# Reading the interface of a minibinder for an AraC family regulator

The starting design is a 94-residue helical minibinder that lays its first and third helices against an AraC family transcriptional regulator from Chryseobacterium. Every structure and outcome here is a computer prediction, with nothing measured in the laboratory.

Target sequence: MEKFRISAQDHIIRNVVECLHCSVFGQGFKEDWNYKLINECTIEFTLKEGKQIKIADIFWFGYFTATD

Starting design: SLHEELRKQLKAIGDGLFGPEAENPDVLDAYIAALKIIRAGFTEVIRQVNADGSLSEAEKKYRKKIARTQRNDAQVVIRMVRPQKRAVRKGNHN

Co-folded model of the target and the binder:
Amino acid sequence: MEKFRISAQDHIIRNVVECLHCSVFGQGFKEDWNYKLINECTIEFTLKEGKQIKIADIFWFGYFTATD
Amino acid sequence: SLHEELRKQLKAIGDGLFGPEAENPDVLDAYIAALKIIRAGFTEVIRQVNADGSLSEAEKKYRKKIARTQRNDAQVVIRMVRPQKRAVRKGNHN
Repeated sequence: MEKFRISAQDHIIRNVVECLHCSVFGQGFKEDWNYKLINECTIEFTLKEGKQIKIADIFWFGYFTATD
Repeated sequence: SLHEELRKQLKAIGDGLFGPEAENPDVLDAYIAALKIIRAGFTEVIRQVNADGSLSEAEKKYRKKIARTQRNDAQVVIRMVRPQKRAVRKGNHN
């Protein structure tokens, strides 16, 4: 089961969460990944059962979270 | 719905840019044309939300926020496809 965390300033984590709900590519990321806020500065992603890591998802989600 | 279909189409194009067909500049031209239609479609979603009398003002604001964000996604993808198309055509004309 693939899992990773991002730790950053709280406003960056809030932007990541906003992207997951509002952007086409954040919503697409949520189709394959669950997320959990560990605290204000750390978010954890877990790959859903039966899903595969897709390069396009990593690229677009990373792009839109980084440029907000 | 219109909104959901536009979202699916934009996602599919974004995925396609990492596939082998994206090496064909005619495909990239078709993607740009489709993305412009999708972008305009999100503007129509906003108009439909504004005109929907069954929605509270809070719900209208939320749905419009989503549609505006996704319209911007389409614009960003257009801006990224253009230099990729130029690079592919330059490589084809060595």

On the binder's first helix, L10 rests on target V24 and F25, while L17 and F18 meet target W60. On its third helix, Q70 and D73 form hydrogen bonds around target C22 to V24, and V76, V77 and M80 cover an aromatic patch. Each candidate makes replacements in the working design, the best binder so far.

## 1. Positions 7 and 77

What happens with R to H at position 7 and V to L at position 77? Computed binding goes down. Histidine hydrogen-bonds to target Q27 but gives up arginine's salt bridge with E31. Leucine's added reach to target F64 apparently does not compensate.

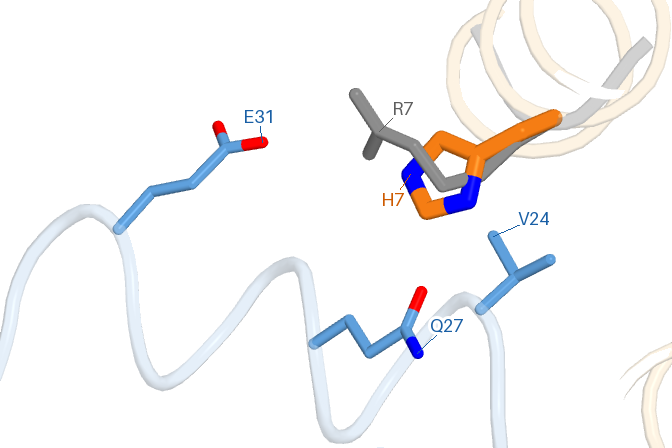
R to H at position 7, with the old side chain gray, the new one orange, and target V24, Q27 and E31 blue. Here and below, any dashes link polar atoms that lie close in one sampled model; the description keeps to bonds found in a majority of the models.

## 2. Positions 10, 18 and 65

How about L to M at position 10, F to V at 18 and K to N at 65? This candidate is inferior by the score. Methionine keeps leucine's partners, but the smaller valine loses target I55, and neutral asparagine drops the salt bridge to target E18. Either loss could matter.

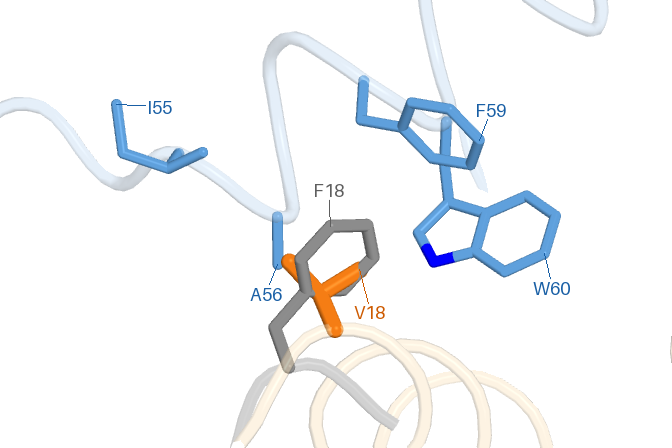
F to V at position 18, beside target I55, A56, F59 and W60.

## 3. Positions 7, 18 and 70

What follows from R to A at position 7, F to W at 18 and Q to H at 70? Computed binding goes down sharply. Alanine cannot pair with target E31, and tryptophan, though larger, loses target W60. Histidine preserves glutamine's hydrogen bonds, making it a less obvious suspect.

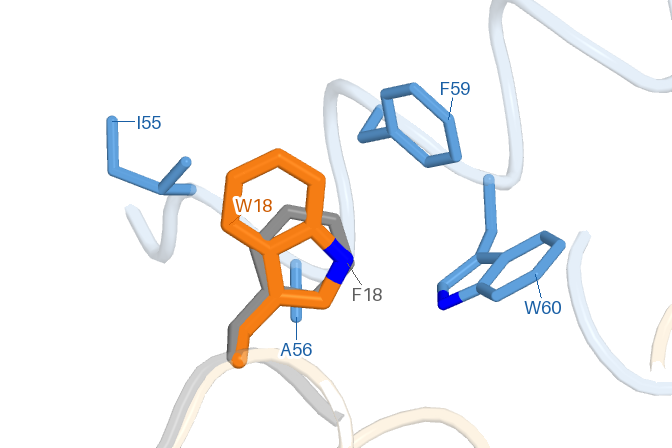
F to W at position 18, beside target I55, A56, F59 and W60.

## 4. Positions 17, 73 and 80

Where do L to V at position 17, D to R at 73 and M to F at 80 lead? They are expected to hurt badly, and the binder cannot be placed reliably. Perhaps long, positive arginine cannot reproduce aspartate's hydrogen bonds to target S23 and the V24 backbone.

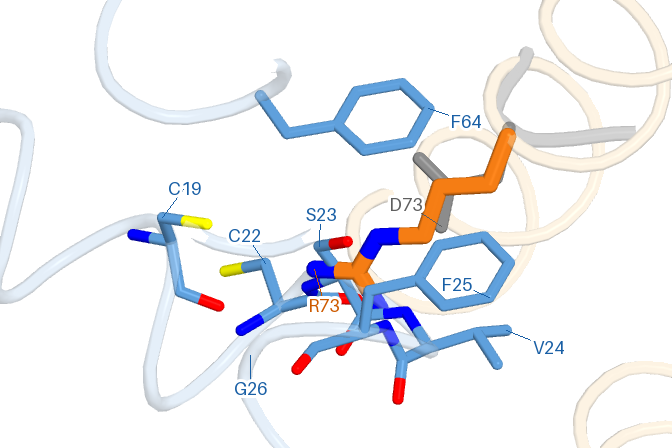
D to R at position 73, overlaid on the earlier pose near target C22, S23, V24, F25 and F64.

## 5. Positions 8 and 80

What of K to L at position 8 with M to F at 80? Computed binding goes up, and both enter the working design. Position 8 has no lasting target contact before or after. Phenylalanine keeps target F59 and W60 while losing Y63. A rigid ring may suit these aromatic neighbours, though the contacts alone do not explain the gain.

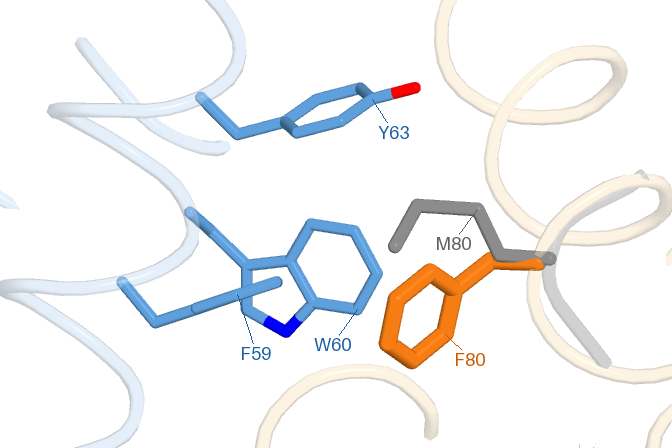
M to F at position 80, with target F59, W60 and Y63.

## 6. Positions 10, 11 and 18

How do L to A at position 10, K to R at 11 and F to L at 18 fare? The candidate is far inferior by the score, with no dependable bound arrangement. Smaller side chains plausibly uncover both target V24 and F25 and the patch around W60. Whether arginine keeps lysine's salt bridge to target D57 is unknown.

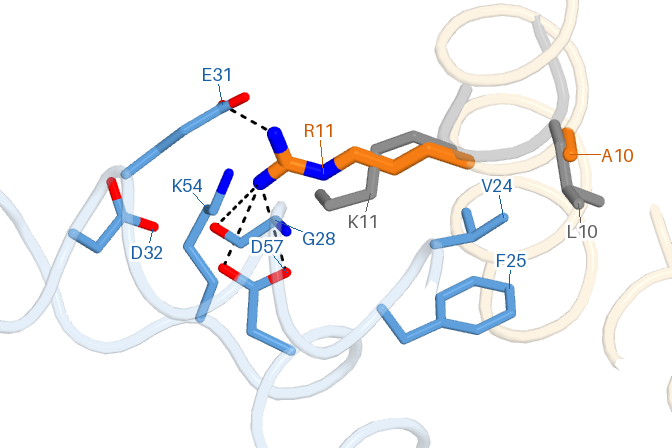
L to A at position 10 and K to R at 11, near target V24, F25, G28 and D57.

## 7. Positions 17 and 18

And L to E at position 17 with F to Y at 18? Computed binding goes down steeply, leaving the binder's placement uncertain. Both original residues lie against target W60, where burying a charge or a hydroxyl is probably costly.

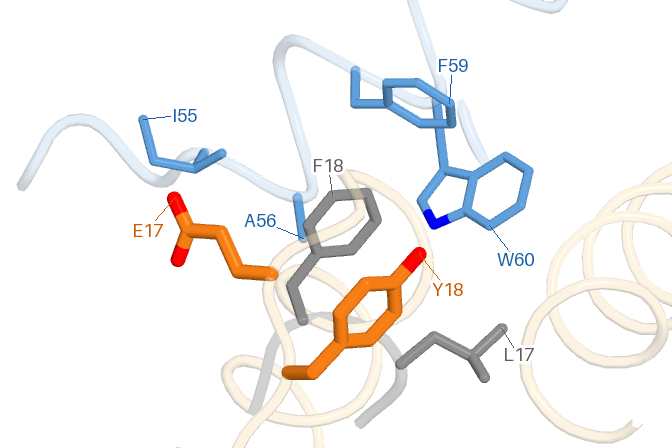
L to E at position 17 and F to Y at 18, overlaid on the earlier pose by target I55, A56, F59 and W60.

## 8. Positions 14, 15 and 73

What comes of G to Q at position 14, D to E at 15 and D to E at 73? The set is expected to hurt greatly, and no trustworthy complex emerges. Glycine's backbone hydrogen-bonds to target W60, so a side chain there may obstruct a close approach. The longer acids keep their charge, and their effects cannot be separated out.

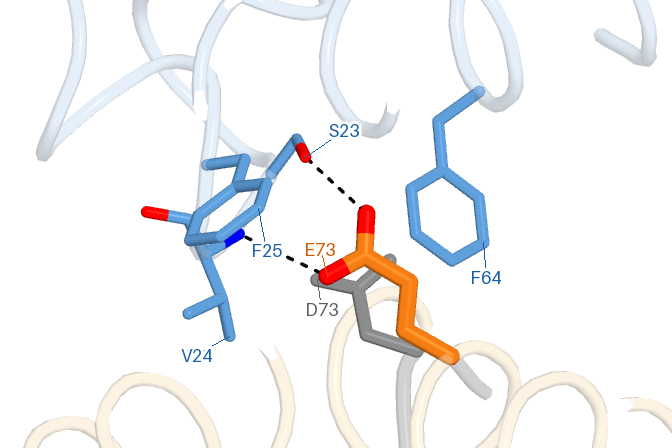
D to E at position 73, with target S23, V24, F25 and F64.

## 9. Positions 10, 17 and 80

Which way do L to M at position 10, L to F at 17 and F to N at 80 move things? Computed binding goes down. The first two keep their partners. Asparagine trades packing against target F59 and W60 for a hydrogen bond to Y63, probably a poor exchange on so hydrophobic a surface.

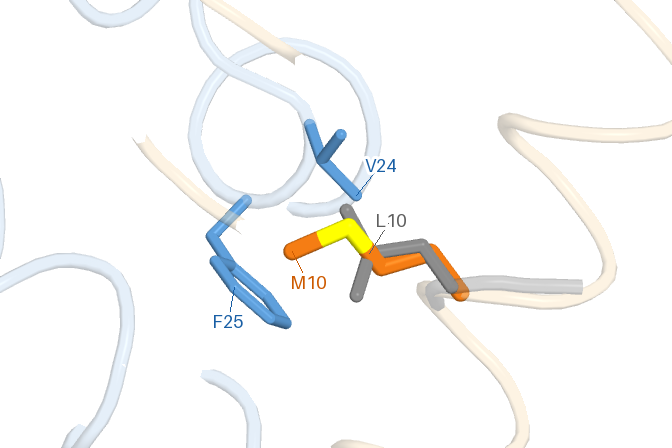
L to M at position 10, against target V24 and F25.

## 10. Positions 17, 34 and 62

What about L to M at position 17, A to K at 34 and Y to E at 62? This candidate is superior by the score and becomes the working design. Glutamate touches and hydrogen-bonds to target H21, where tyrosine has no stable contact. Methionine stays on target W60, position 34 remains off the interface, and binder F80 now reaches target Y63. The new hydrogen bond is a plausible contributor, but it is not tested alone.

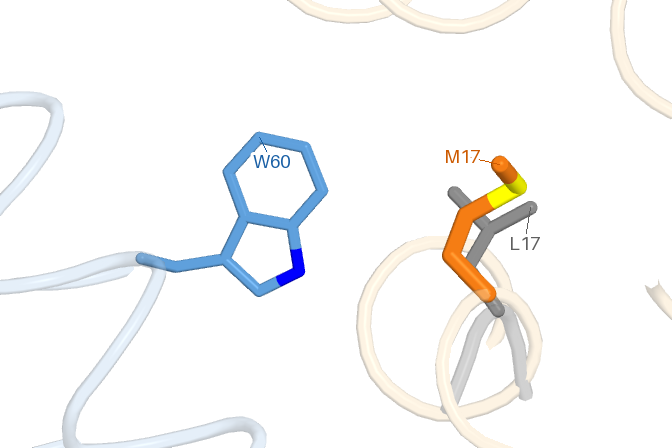
L to M at position 17, against target W60.

## 11. Positions 18, 73 and 80

How does the design take F to P at position 18, D to Q at 73 and F to D at 80? Computed binding goes far down, with no settled placement. Both rings that cover target F59 and W60 disappear. Proline may also distort the first helix, while glutamine removes the charge beside target S23.

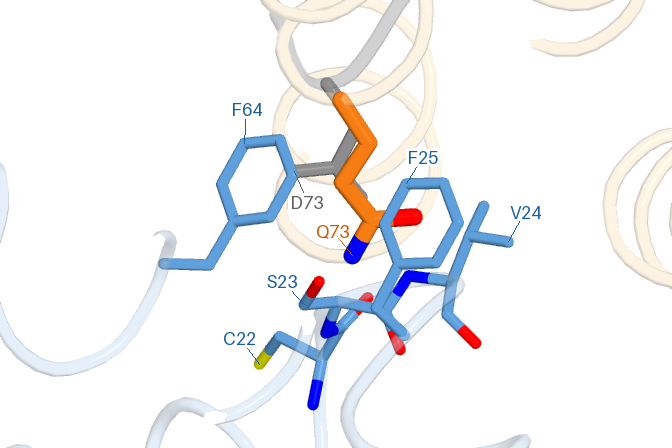
D to Q at position 73, overlaid on the earlier pose near target C22, S23, V24, F25 and F64.

## 12. Positions 10, 73 and 76

What results from L to A at position 10, D to V at 73 and V to N at 76? They are expected to hurt severely, and the pose is unreliable. Valine's side chain cannot hydrogen-bond to target S23, and the other replacements probably weaken hydrophobic packing around target F25 and F64.

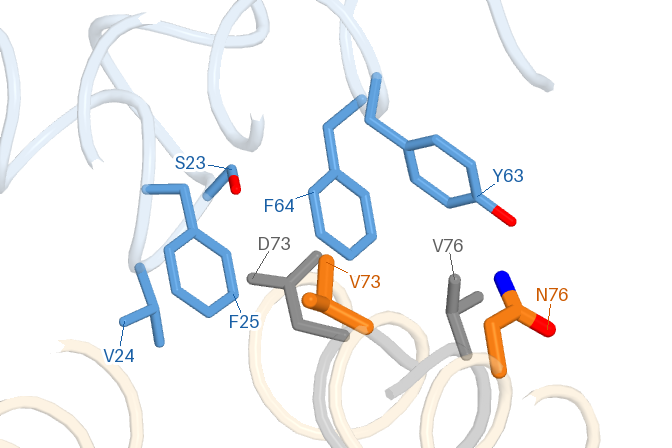
D to V at position 73 and V to N at 76, overlaid on the earlier pose near target S23, V24, F25, Y63 and F64.

## 13. Positions 70 and 80

And Q to W at position 70 with F to V at 80? By the score, the result is much inferior. Tryptophan loses the hydrogen bond to target Q27, and valine falls short of target F59. Binder R7 also loses its salt bridge, and I66 leaves target C22, suggesting a wider shift.

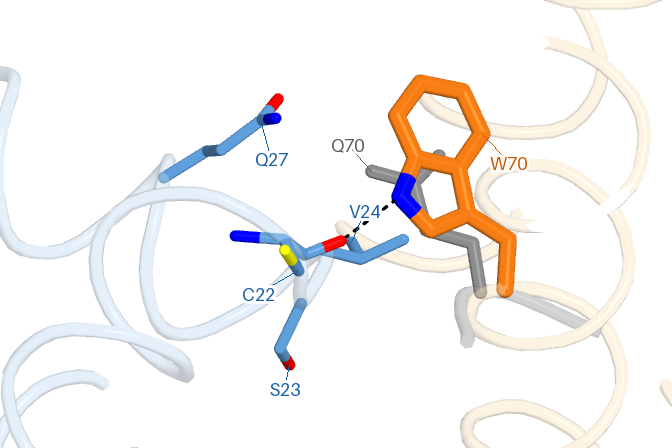
Q to W at position 70, with target C22, S23, V24 and Q27.

## 14. Positions 65 and 76

What do K to D at position 65 and V to N at 76 bring? Computed binding goes down. Reversing the charge removes the salt bridge to target E18 and the packing on C22, while polar asparagine keeps target F64 but loses Y63. Both may contribute.

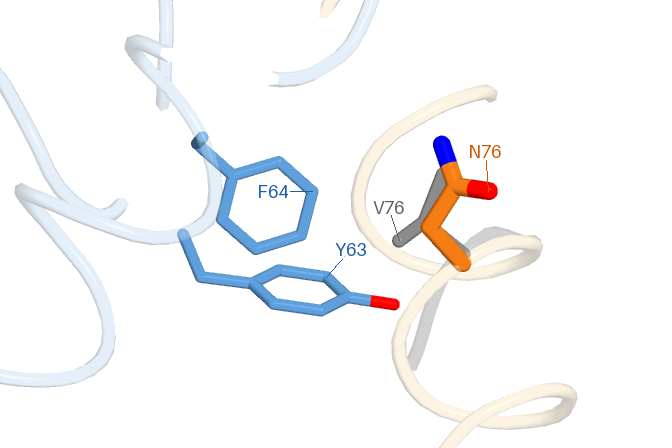
V to N at position 76, beside target Y63 and F64.

## 15. Positions 72, 73 and 83

Where do N to H at position 72, D to E at 73 and P to M at 83 take us? Together they are expected to help, and all join the working design. Glutamate keeps aspartate's hydrogen bonds and adds contact with target F25 and D68, despite the latter's like charge. Histidine only grazes target D68. Methionine makes no steady contact, but removing proline may stabilize the third helix. Since candidate 8 also carries E73, its drop probably involves its other replacements.

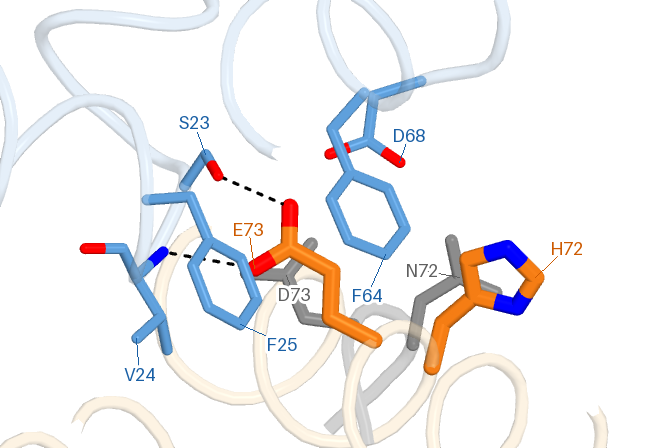
D to E at position 73 and N to H at 72, with target S23, V24, F25, F64 and D68.

## 16. Positions 15 and 76

What happens with D to Q at position 15 and V to L at 76? Computed binding goes down a long way. Glutamine swaps a like-charge encounter with target D57 for a hydrogen bond, but forfeits the salt bridge to target K54. Binder K11 switches from target D57 to E31, and the new leucine loses target Y63. Binder L10 and F18 also shed contacts, so these modest replacements may unsettle the whole fit.

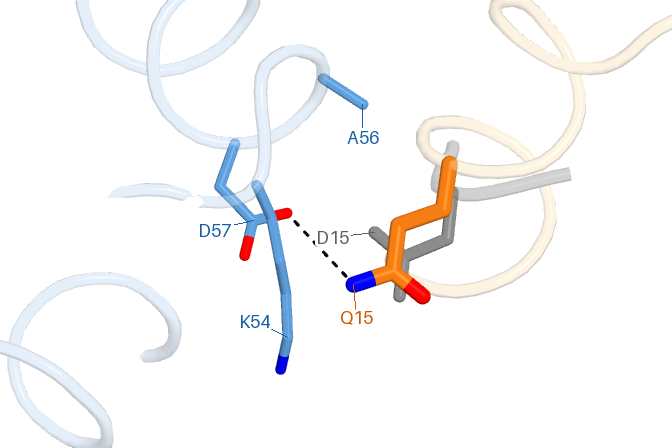
D to Q at position 15, near target K54, A56 and D57.

## 17. Positions 10, 70 and 73

How about L to I at position 10, Q to H at 70 and E to L at 73? The candidate is greatly inferior by the score and finds no convincing pose. Leucine cannot supply glutamate's hydrogen bonds to target S23 and the V24 backbone, a likely cost, though the other replacements may add to it.

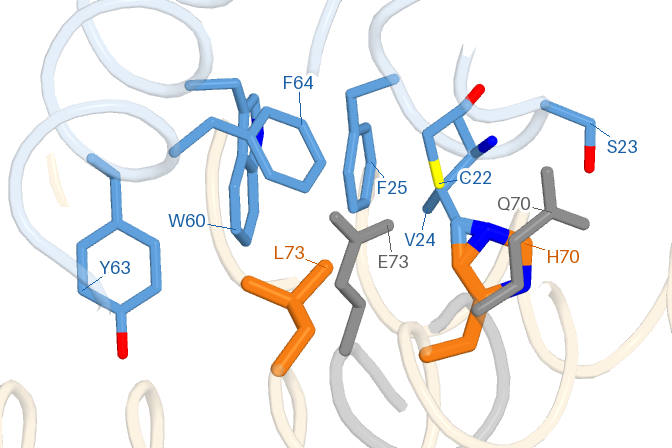
E to L at position 73 and Q to H at 70, near target C22, S23, V24, F25 and F64.

## 18. Positions 10, 18 and 69

What follows from L to F at position 10, F to K at 18 and T to S at 69? The combination is expected to hurt. Phenylalanine keeps target V24 and F25. Lysine still lies along target A56, F59 and W60 but misses I55, and serine merely brushes target C22. Thinner packing is a reasonable explanation.

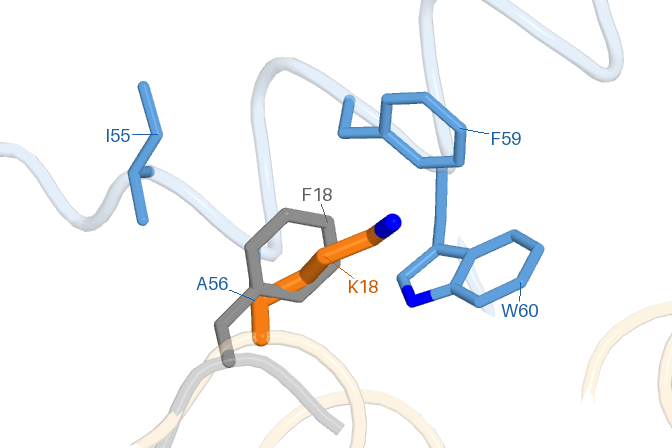
F to K at position 18, beside target I55, A56, F59 and W60.

## 19. Positions 73, 83 and 89

What of E to D at position 73, M to P at 83 and R to K at 89? Computed binding goes down. Aspartate retains the hydrogen bonds but loses target F25 and D68, while positions 83 and 89 stay off the interface. This partial reversal of candidate 15 suggests that binder E73, M83 or both are useful.

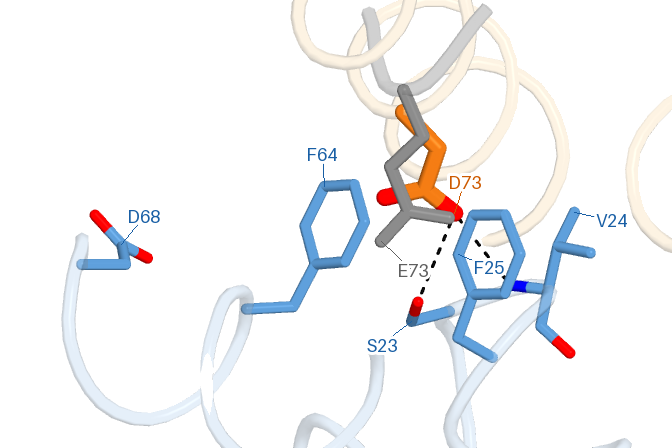
E to D at position 73, with target S23, V24, F25, F64 and D68.

## What the target asks of a binder

Candidate 15 is the best overall, far superior to the start by the score, with a confidently predicted interface. It carries the new residues L8, M17, K34, E62, H72, E73, F80 and M83.

Final design: SLHEELRLQLKAIGDGMFGPEAENPDVLDAYIAKLKIIRAGFTEVIRQVNADGSLSEAEKKERKKIARTQRHEAQVVIRFVRMQKRAVRKGNHN

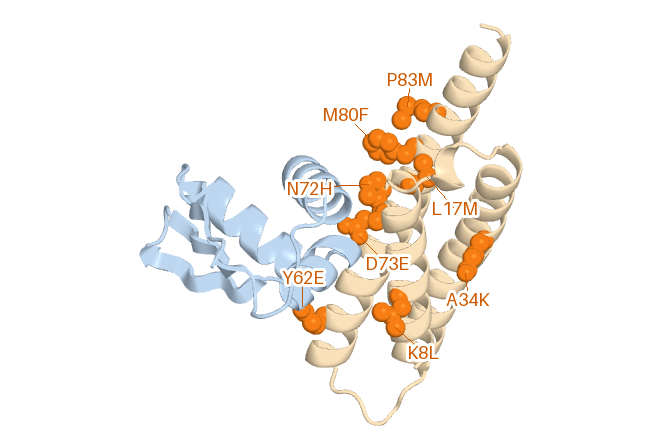
The final complex, with the target pale blue, the binder pale orange and side chains that differ from the start as orange spheres.

Because the replacements come in groups, preferences at single positions are inferences. The predictions favor hydrophobic cover for the target's aromatic surface: phenylalanines at binder positions 18 and 80 against target F59 and W60, methionine or leucine at binder position 17, leucine at 10, and compact valines at 76 and 77. Glycine at 14 probably leaves room for a close approach.

Around that core, they favor matched polar partners. Binder position 73 holds an acid for target S23 and the V24 backbone, binder Q70 meets target C22 and Q27, and binder E62 meets target H21. Binder R7, K11, D15 and K65 pair with target E31, D57, K54 and E18, respectively.

The predictions argue against breaking those salt bridges, removing the acid at 73, or putting small or polar residues in the hydrophobic core. Extra bulk is no sure remedy, since every candidate that replaces binder F18, even with a larger ring, has lower computed binding.